# Side-chain preferences of a minibinder against a putative ADP-ribose pyrophosphatase

A tyrosine on a helix, set among largely acidic neighbours, is the most distinctive residue of the site considered here. The target is a putative bacterial ADP-ribose pyrophosphatase, and the binder is a helical protein of 63 residues. All structures and binding effects are computed, and none is measured in the laboratory.

Target sequence: MAVTDKDLDKELVEEKISSEDIFDGNLLHVKRDTVKLPSGNEATREWIKHPGASAVIPVTEDGQVILVKQYRYPIGRITLEIPAGKLDAPDEDPLYCATRELSEETGYEADSITKLTTVATTVGFSNEYIHIYAAEGLKAGKQHTDEDEFINVVKMPLEKAVELVLNGEIYDAKSVTAILMLERSRREK

Starting binder: VTEEEFLRVIEEAERLVKETGNKKLYRRFLFFKKSSTPKNADFYHEIFKLMIKEARRRIRAQQ

The predicted pose of the binder on its target:
């Protein structure tokens, strides 16, 4: 009896039977689906539909990273994060989004922006993916955030940012990911 | 990218961005144009092509 790993994986799939829009806000689009489990039984899956986002860690030639501070109302804290923003539509190109968000949130323009990774942030209750980039060849410009955005720009050596990740002072998931991936890539030759 | 190809994409991007009537998008076009140099032209050539795609998406949504 030779059952492949792919055959067993297919037996994990849940089949959508129906979907109901429970709450359709400015930010949160909440659905409740009825699904068929692998057992054949029905179950409920509540989830948040998200358009995705892009994030970008800007790096100067002398090894400084550019981070932003903003108040995150749901956790009641000022966080230290890499620049990021939602896609304006599900089919907006993530590189284009990263490029415009860098400019809008920090005022910096880049000579190049290259992909680091994509992460799923909350697989248990949303389909949010964040596309993470690194930006190089930075030139300063004017910050031009939206009317409801209040963002302070902070500059520090990459090594300091890594220290803040390791001691728990930077805990935003996309920022932790980007800082550590960037540090790892700079150690390789 | 050749200088001729680069200038062509900038002209098309400007035309379409103006057609959207979106002031924020036009301001973004001007910032990208100012940031482009011969050294980073390959990168901004790609960005202006993506801006054309974004402008076309917005124009279709207005219809």
């Amino acid at each position: 009896m030779a059952v492949t790993d792919k055959d067993l994986d297919k037996e994990l799939v849940e089949e959508k039977i129906s979907s109901e829009d429970i709450f359709d806000g400015n930010l949160l689009h909440v659905k409740r689906d009825t699904v068929k489990l692998p057992s054949g039984n029905e179950a409920t899956r509540e989830w948040i539909k998200h358009p995705g986002a892009s994030a970008v860690i800007p790096v100067t030639e002398d090894g400084q990273v550019i981070l932003v501070k903003q108040y995150r109302y749901p956790i009641g804290r000022i966080t230290l994060e890499i620049p990021a923003g939602k896609l304006d539509a599900p089919d907006e190109d993530p590189l284009y989004c990263a490029t415009r968000e860098l400019s809008e949130e920090t005022g910096y323009e880049a000579d190049s922006i290259t992909k680091l990774t994509t992460v799923a942030t909350t697989v248990g209750f949303s389909n949010e993916y964040i596309h993470i980039y690194a930006a190089e060849g930075l030139k300063a410009g004017k910050q031009h955030t939206d009317e409801d955005e209040f963002i302070n720009v902070v500059k520090m050596p990459l090594e300091k940012a890594v220290e803040l990740v390791l001691n728990g002072e930077i805990y935003d998931a996309k920022s932790v990911t980007a800082i550590l991936m960037l540090e790892r890539s700079r150690r390789e030759k | 990218v050749t200088e001729e190809e680069f200038l062509r994409v900038i002209e098309e991007a400007e035309r379409l961005v103006k057609e959207t009537g979106n002031k924020k998008l036009y301001r973004r076009f001007l910032f990208f144009k100012k940031s482009s140099t011969p050294k980073n032209a390959d990168f901004y050539h790609e960005i202006f092509k993506l801006m054309i795609k974004e402008a076309r998406r917005r124009i279709r949504a207005q219809q």

Each variant is made from the best design so far, called the template, and compared with it. Swaps always refer to the binder.

## 1. R28Y

Introduced into the binder, R28Y greatly improves predicted affinity. On binder helix 2, Arg28 forms a salt bridge with target Glu104 but lies against the like-charged target Arg100. Tyrosine rests against both and hydrogen-bonds to the glutamate, while binder Lys24 and Phe31 gain contacts. Relief of charge repulsion may contribute, at least with these neighbouring side chains. The variant becomes the template.

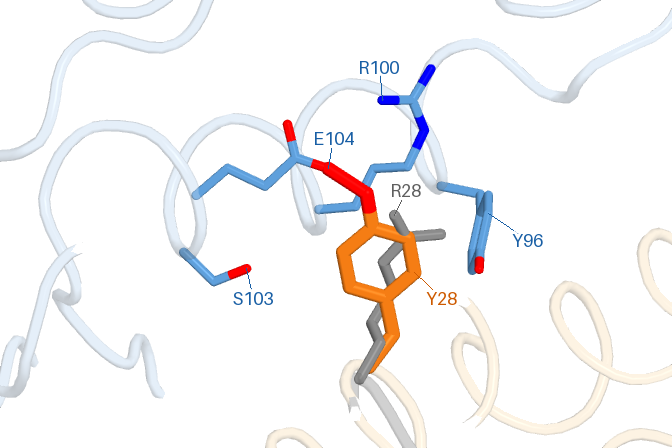
R28Y, with the old side chain in gray, the new one in orange, and target Tyr96, Arg100, Ser103 and Glu104 in blue. In every panel, a dashed line is a polar contact in that particular model; the text goes by what most predictions agree on, which may be fewer bonds.

## 2. F43S

The computed verdict on F43S is that it strongly destabilizes binding. Phe43, on binder helix 3, covers target strand residues Asp111, Ser112 and Ile113. The variant cannot be placed reliably, so its contacts are unknown, but serine is probably too small to cover that surface.

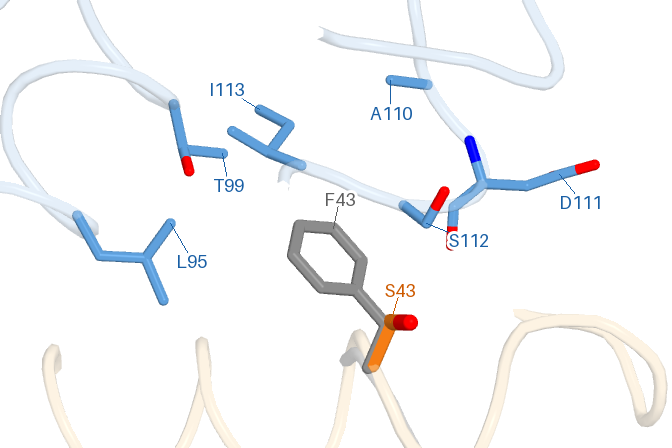
F43S laid onto the template's pose, near target Leu95, Asp111, Ser112 and Ile113.

## 3. K24L

Prediction classes K24L as strongly affinity-reducing. Lys24, on binder helix 2, forms salt bridges with target Glu104 and Asp146, whereas leucine finds no lasting partner. This acidic corner appears to reward a positive charge.

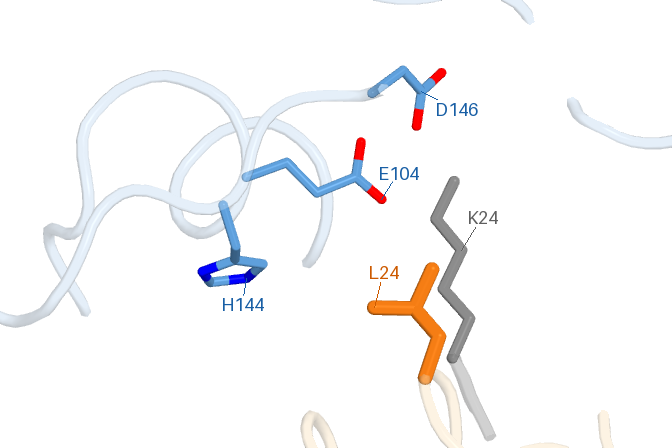
K24L beside target Glu104, His144 and Asp146.

## 4. K24E/R27L

Against the target, K24E/R27L is predicted to perform far worse than the template. Binder Glu24 puts a negative charge beside target Glu104 and Asp146, formerly salt-bridge partners. A turn along the helix, binder Leu27 loses the arginine's contact with target His144. Repulsion is a plausible cause, although either swap may contribute.

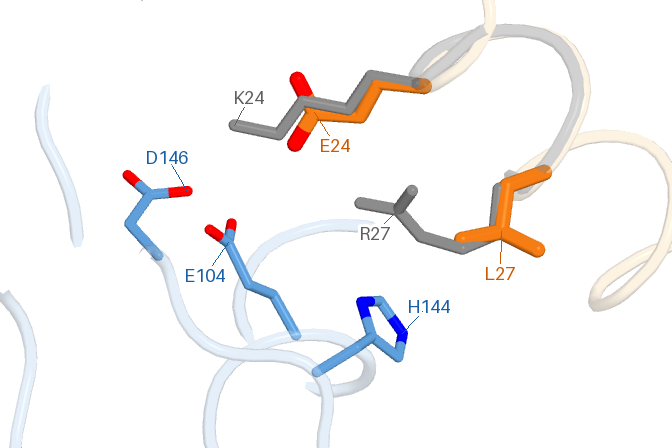
K24E/R27L beside target Glu104, His144 and Asp146.

## 5. R27P/F32L

With R27P/F32L in the binder, modelled affinity is severely compromised. Binder Pro27 loses contact with target His144, and proline, lacking a backbone amide hydrogen, may distort helix 2. Binder Phe32 lies across target Tyr96, Thr99 and Arg100, while its leucine replacement only grazes target Glu109. The two effects cannot be separated.

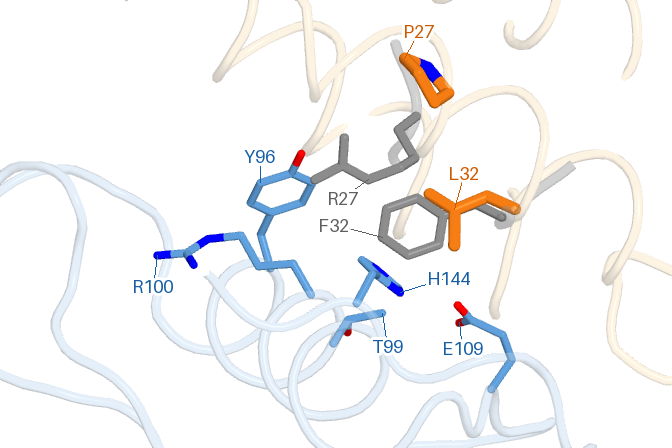
R27P/F32L with target Tyr96, Thr99, Arg100, Glu109 and His144.

## 6. S35N/R57M

The S35N/R57M change is computed to be strongly destabilizing for binding. On binder helix 2, Asn35 trades serine's hydrogen bond to target Glu109 for one to the backbone of target Ala110. On binder helix 3, Met57 touches target Asp91 but cannot keep arginine's salt bridge to it. Binder Arg27 and Phe31 also lose contacts, so the cost may be distributed.

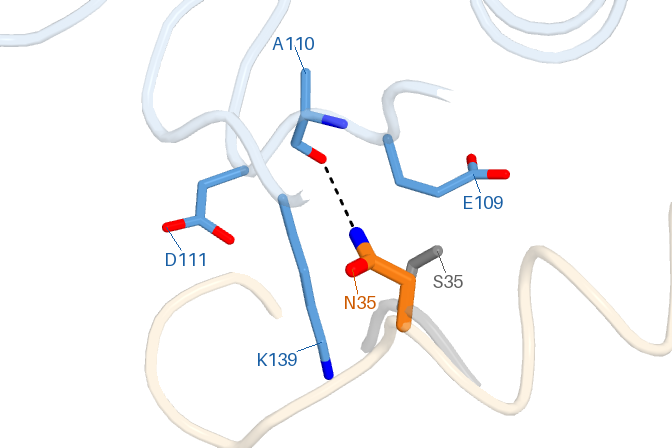
S35N with target Glu109, Ala110, Asp111 and Lys139.

## 7. K24H/L50K

The K24H/L50K mutant is classed as sharply reducing predicted affinity. Binder His24 loses the lysine's salt bridges. On binder helix 3, Lys50 pairs with target Asp93 and still meets target Tyr96, but gives up leucine's contact with target Leu95. The whole binder shifts, and the new charge pair apparently fails to offset the losses.

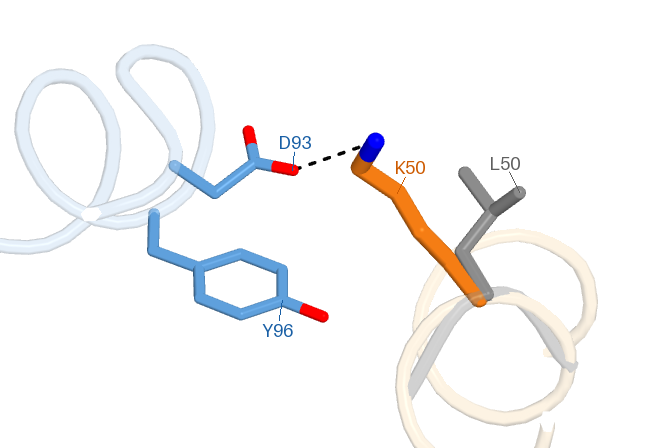
L50K near target Asp93 and Tyr96, with the template laid onto the variant's pose.

## 8. N40R

The N40R variant is expected to bind far less well than the template. Asn40, in a binder loop, sits against target Asp111 and hydrogen-bonds to it. Arginine might seem a natural partner for aspartate, yet no dependable bound arrangement emerges. The loop may need a short polar side chain.

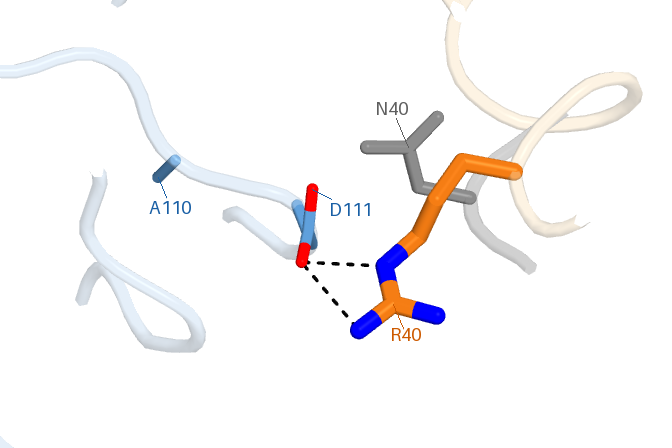
N40R beside target Ala110 and Asp111.

## 9. F31R/S35A

Introduced together, F31R/S35A improves predicted affinity. On binder helix 2, Phe31 rests against target Ser103 and Glu109, whereas Arg31 hydrogen-bonds to target Ser103 and to the backbone at Ser103 and Lys142. Binder Ala35 still touches target Glu109 without serine's hydrogen bond, and its backbone bonds to target Lys139. Arginine plausibly suits this polar surface, but neither swap is tested alone. Both enter the template.

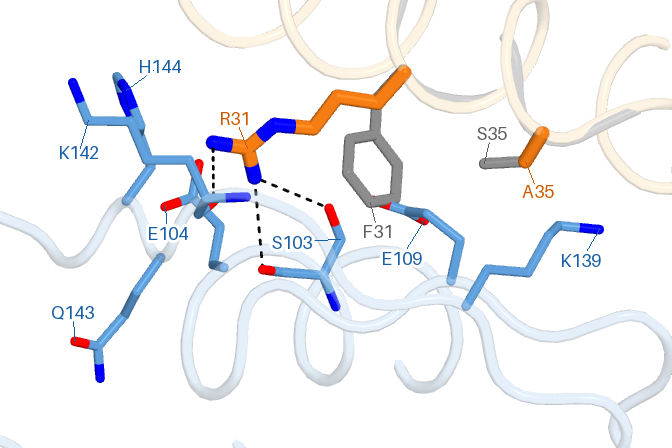
F31R/S35A with target Ser103, Glu109, Lys139, Lys142 and His144.

## 10. Y28D/F43Y

For Y28D/F43Y, the predicted verdict is a large destabilization of binding. Binder Asp28 gives up the ring's packing and hydrogen bond and brings a like charge near target Glu104. Binder Tyr43 retains the strand contacts and adds a hydrogen bond to target Thr99. The aspartate therefore seems the likelier liability, though it is not isolated.

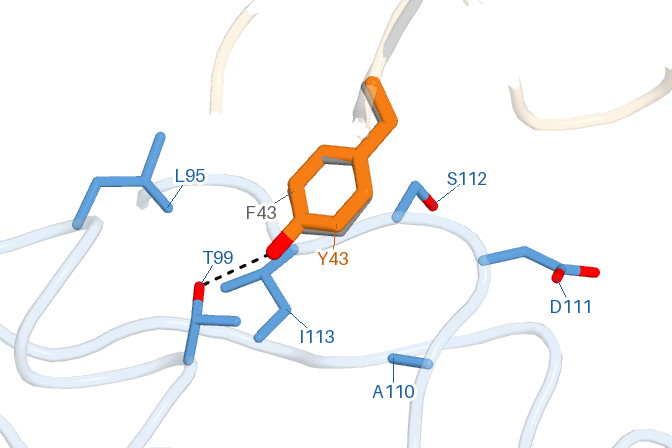
F43Y with target Thr99, Asp111, Ser112 and Ile113.

## 11. F32W

F32W is classed as affinity-neutral in the prediction. In this template, binder Phe32 contacts target Thr99 and Arg100. Tryptophan keeps both, reaches target Tyr96 and hydrogen-bonds to target Glu109. The added contacts bring no evident benefit, and the template retains phenylalanine.

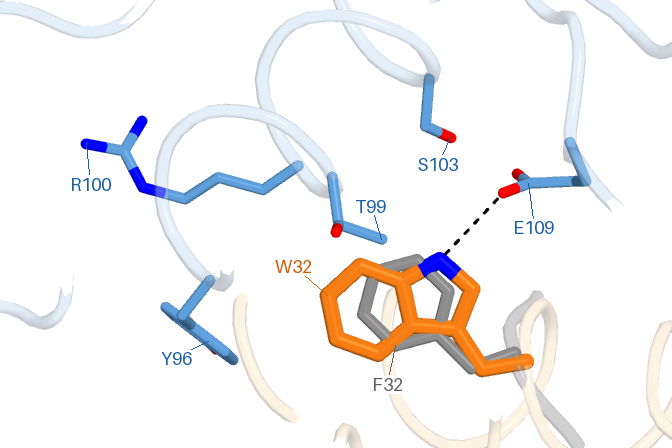
F32W with target Tyr96, Thr99, Arg100 and Glu109.

## 12. F32Y/L50A

In modelled binding, F32Y/L50A performs far worse than the template. Binder Tyr32 lies against target Thr99 and Glu109, and bonds to the backbone of target Arg100 instead of packing against that residue. Binder Ala50 no longer reaches target Leu95. Poorer hydrophobic coverage at either position could explain the decline.

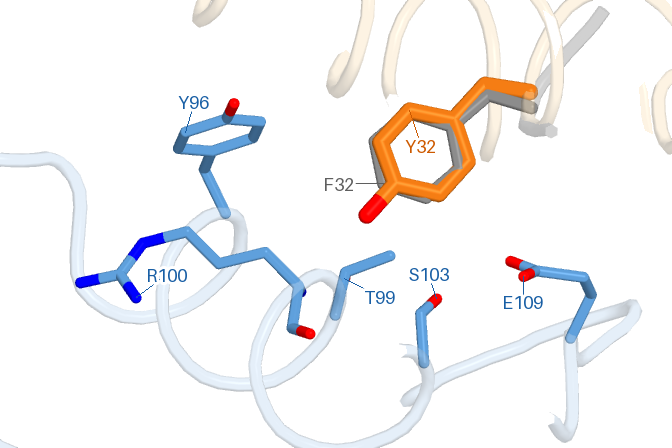
F32Y with target Tyr96, Thr99, Arg100 and Glu109.

## 13. Y44V

Placed in the binder, Y44V leaves predicted affinity badly compromised. Tyr44, on binder helix 3, touches target Ala110 and hydrogen-bonds to its backbone. Valine makes no persistent contact, presumably because it is short and has no polar tip. Binder Tyr28 also loses its hydrogen bond to target Glu104.

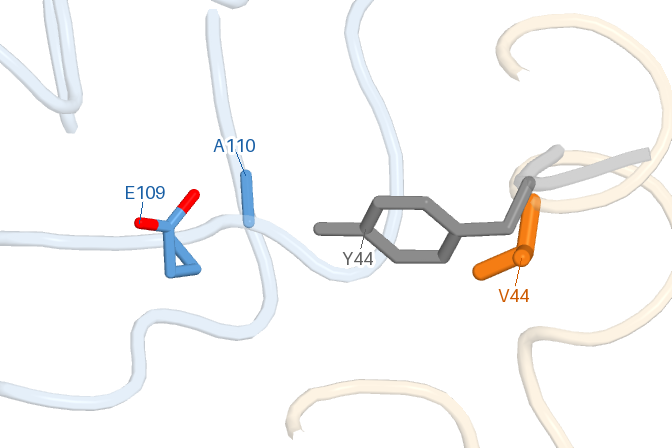
Y44V beside target Glu109 and Ala110.

## 14. Y28R/F32W

The computed verdict on Y28R/F32W is that it stabilizes binding. Binder Arg28 regains its salt bridge to target Glu104 and hydrogen-bonds to target Tyr96, despite the nearby target Arg100. Binder Trp32 again spans target Tyr96, Thr99 and Arg100 and bonds to target Glu109. Because F32W alone is neutral and arginine fares poorly in the starting design, the preference at position 28 seems to depend on its neighbours. Both swaps are carried forward.

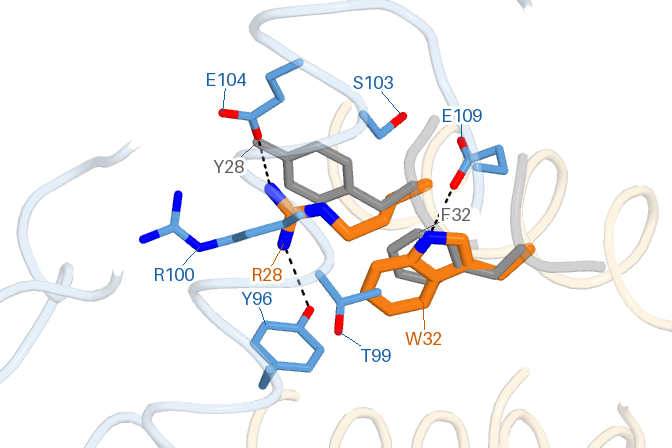
Y28R/F32W with target Tyr96, Thr99, Arg100, Glu104 and Glu109.

## 15. W32Y

Prediction places W32Y in the affinity-reducing class. Binder Tyr32 keeps contact with target Thr99 and bonds to the backbone of target Arg100, but loses target Tyr96 and Glu109. The larger indole of tryptophan probably bridges this surface better.

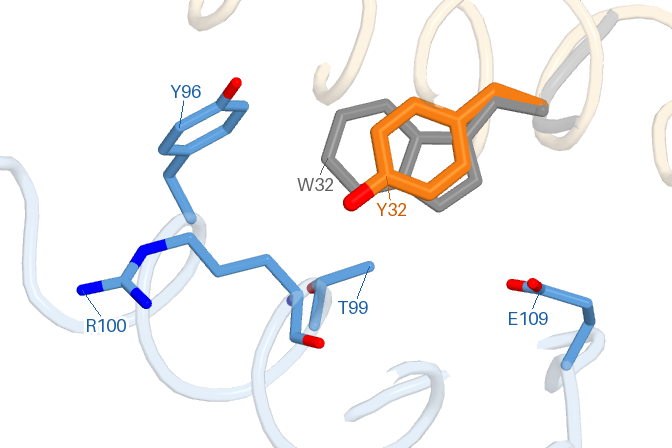
W32Y with target Tyr96, Thr99, Arg100 and Glu109.

## 16. R28Y/Y44K

Against the target, R28Y/Y44K is expected to perform far worse than the template. Binder Tyr28 resumes its earlier contacts, giving up arginine's salt bridge and its bond to target Tyr96. Binder Lys44 preserves the hydrogen bond to the backbone of target Ala110. The contacts do not explain so large a decline, although losing the ring at position 44 may matter.

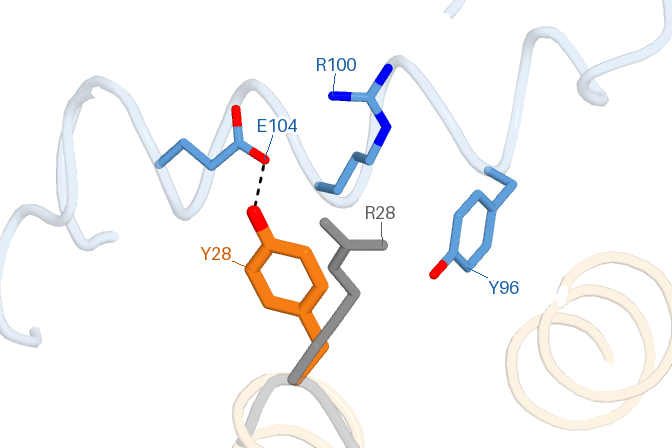
R28Y beside target Tyr96, Arg100 and Glu104.

## 17. R31T/W32M

Introduced into the binder, R31T/W32M lowers predicted affinity. Binder Arg31, which now touches and hydrogen-bonds to target His144, yields to a threonine resting against target Glu109. Binder Met32 merely brushes target Tyr96 in place of tryptophan's broad contact. Either loss could account for the result.

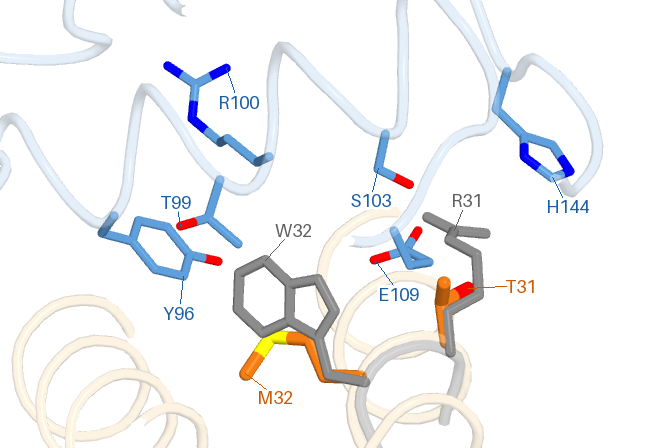
R31T/W32M with target Tyr96, Thr99, Arg100, Glu109 and His144.

## 18. R28M

The R28M change is computed to be neutral for binding. Binder Met28 lies along target Arg100, Ser103 and Glu104, shedding arginine's polar bonds and its charge repulsion alike. These effects may roughly cancel, and the template keeps arginine.

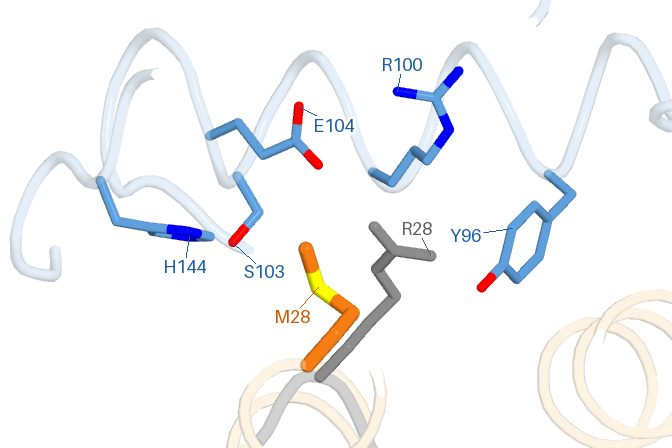
R28M with target Tyr96, Arg100, Ser103 and Glu104.

## The resulting design and the preferences of the site

The best design is variant 14. It differs from the start by F31R/F32W/S35A and is predicted to bind far better, with a confidently modelled interface.

Final binder: VTEEEFLRVIEEAERLVKETGNKKLYRRFLRWKKASTPKNADFYHEIFKLMIKEARRRIRAQQ

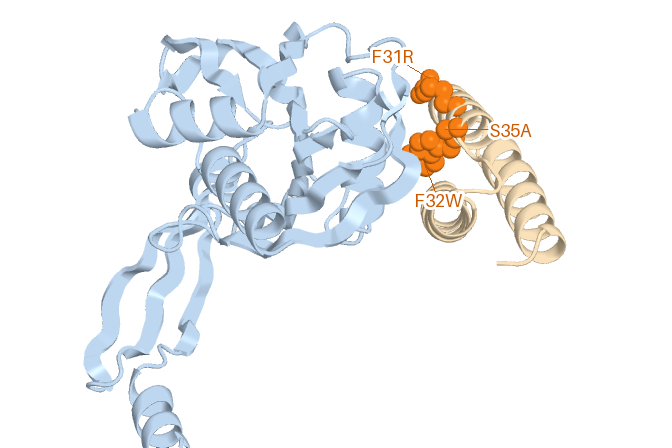
The final complex, with the target in pale blue, the binder in pale orange and the F31R/F32W/S35A side chains as orange spheres.

On binder helix 2, the predictions favor a positive Lys24 facing target Asp146 and a broad aromatic side chain at position 32, ultimately tryptophan, across target Tyr96, Thr99 and Arg100. Binder Arg31 and Ala35 are favored as a pair. Position 28 appears to need a side chain large enough to lie along target Arg100 and reach Glu104. Tyrosine is preferred in the starting context, while arginine and methionine serve about equally in the final one.

In the binder's loop and helix 3, the predictions favor a short polar Asn40 at target Asp111, an aromatic Phe43 over the target strand, and Tyr44 reaching the backbone of target Ala110. Binder Leu50 against target Leu95 also seems worth keeping, although the evidence comes only from paired swaps.

The clearest changes to avoid are removing the charge at binder position 24, placing arginine at 40, and replacing the rings at 43 or 44 with small side chains. Paired swaps further caution against acidic residues near target Glu104, proline within binder helix 2, and non-aromatic side chains at binder position 32.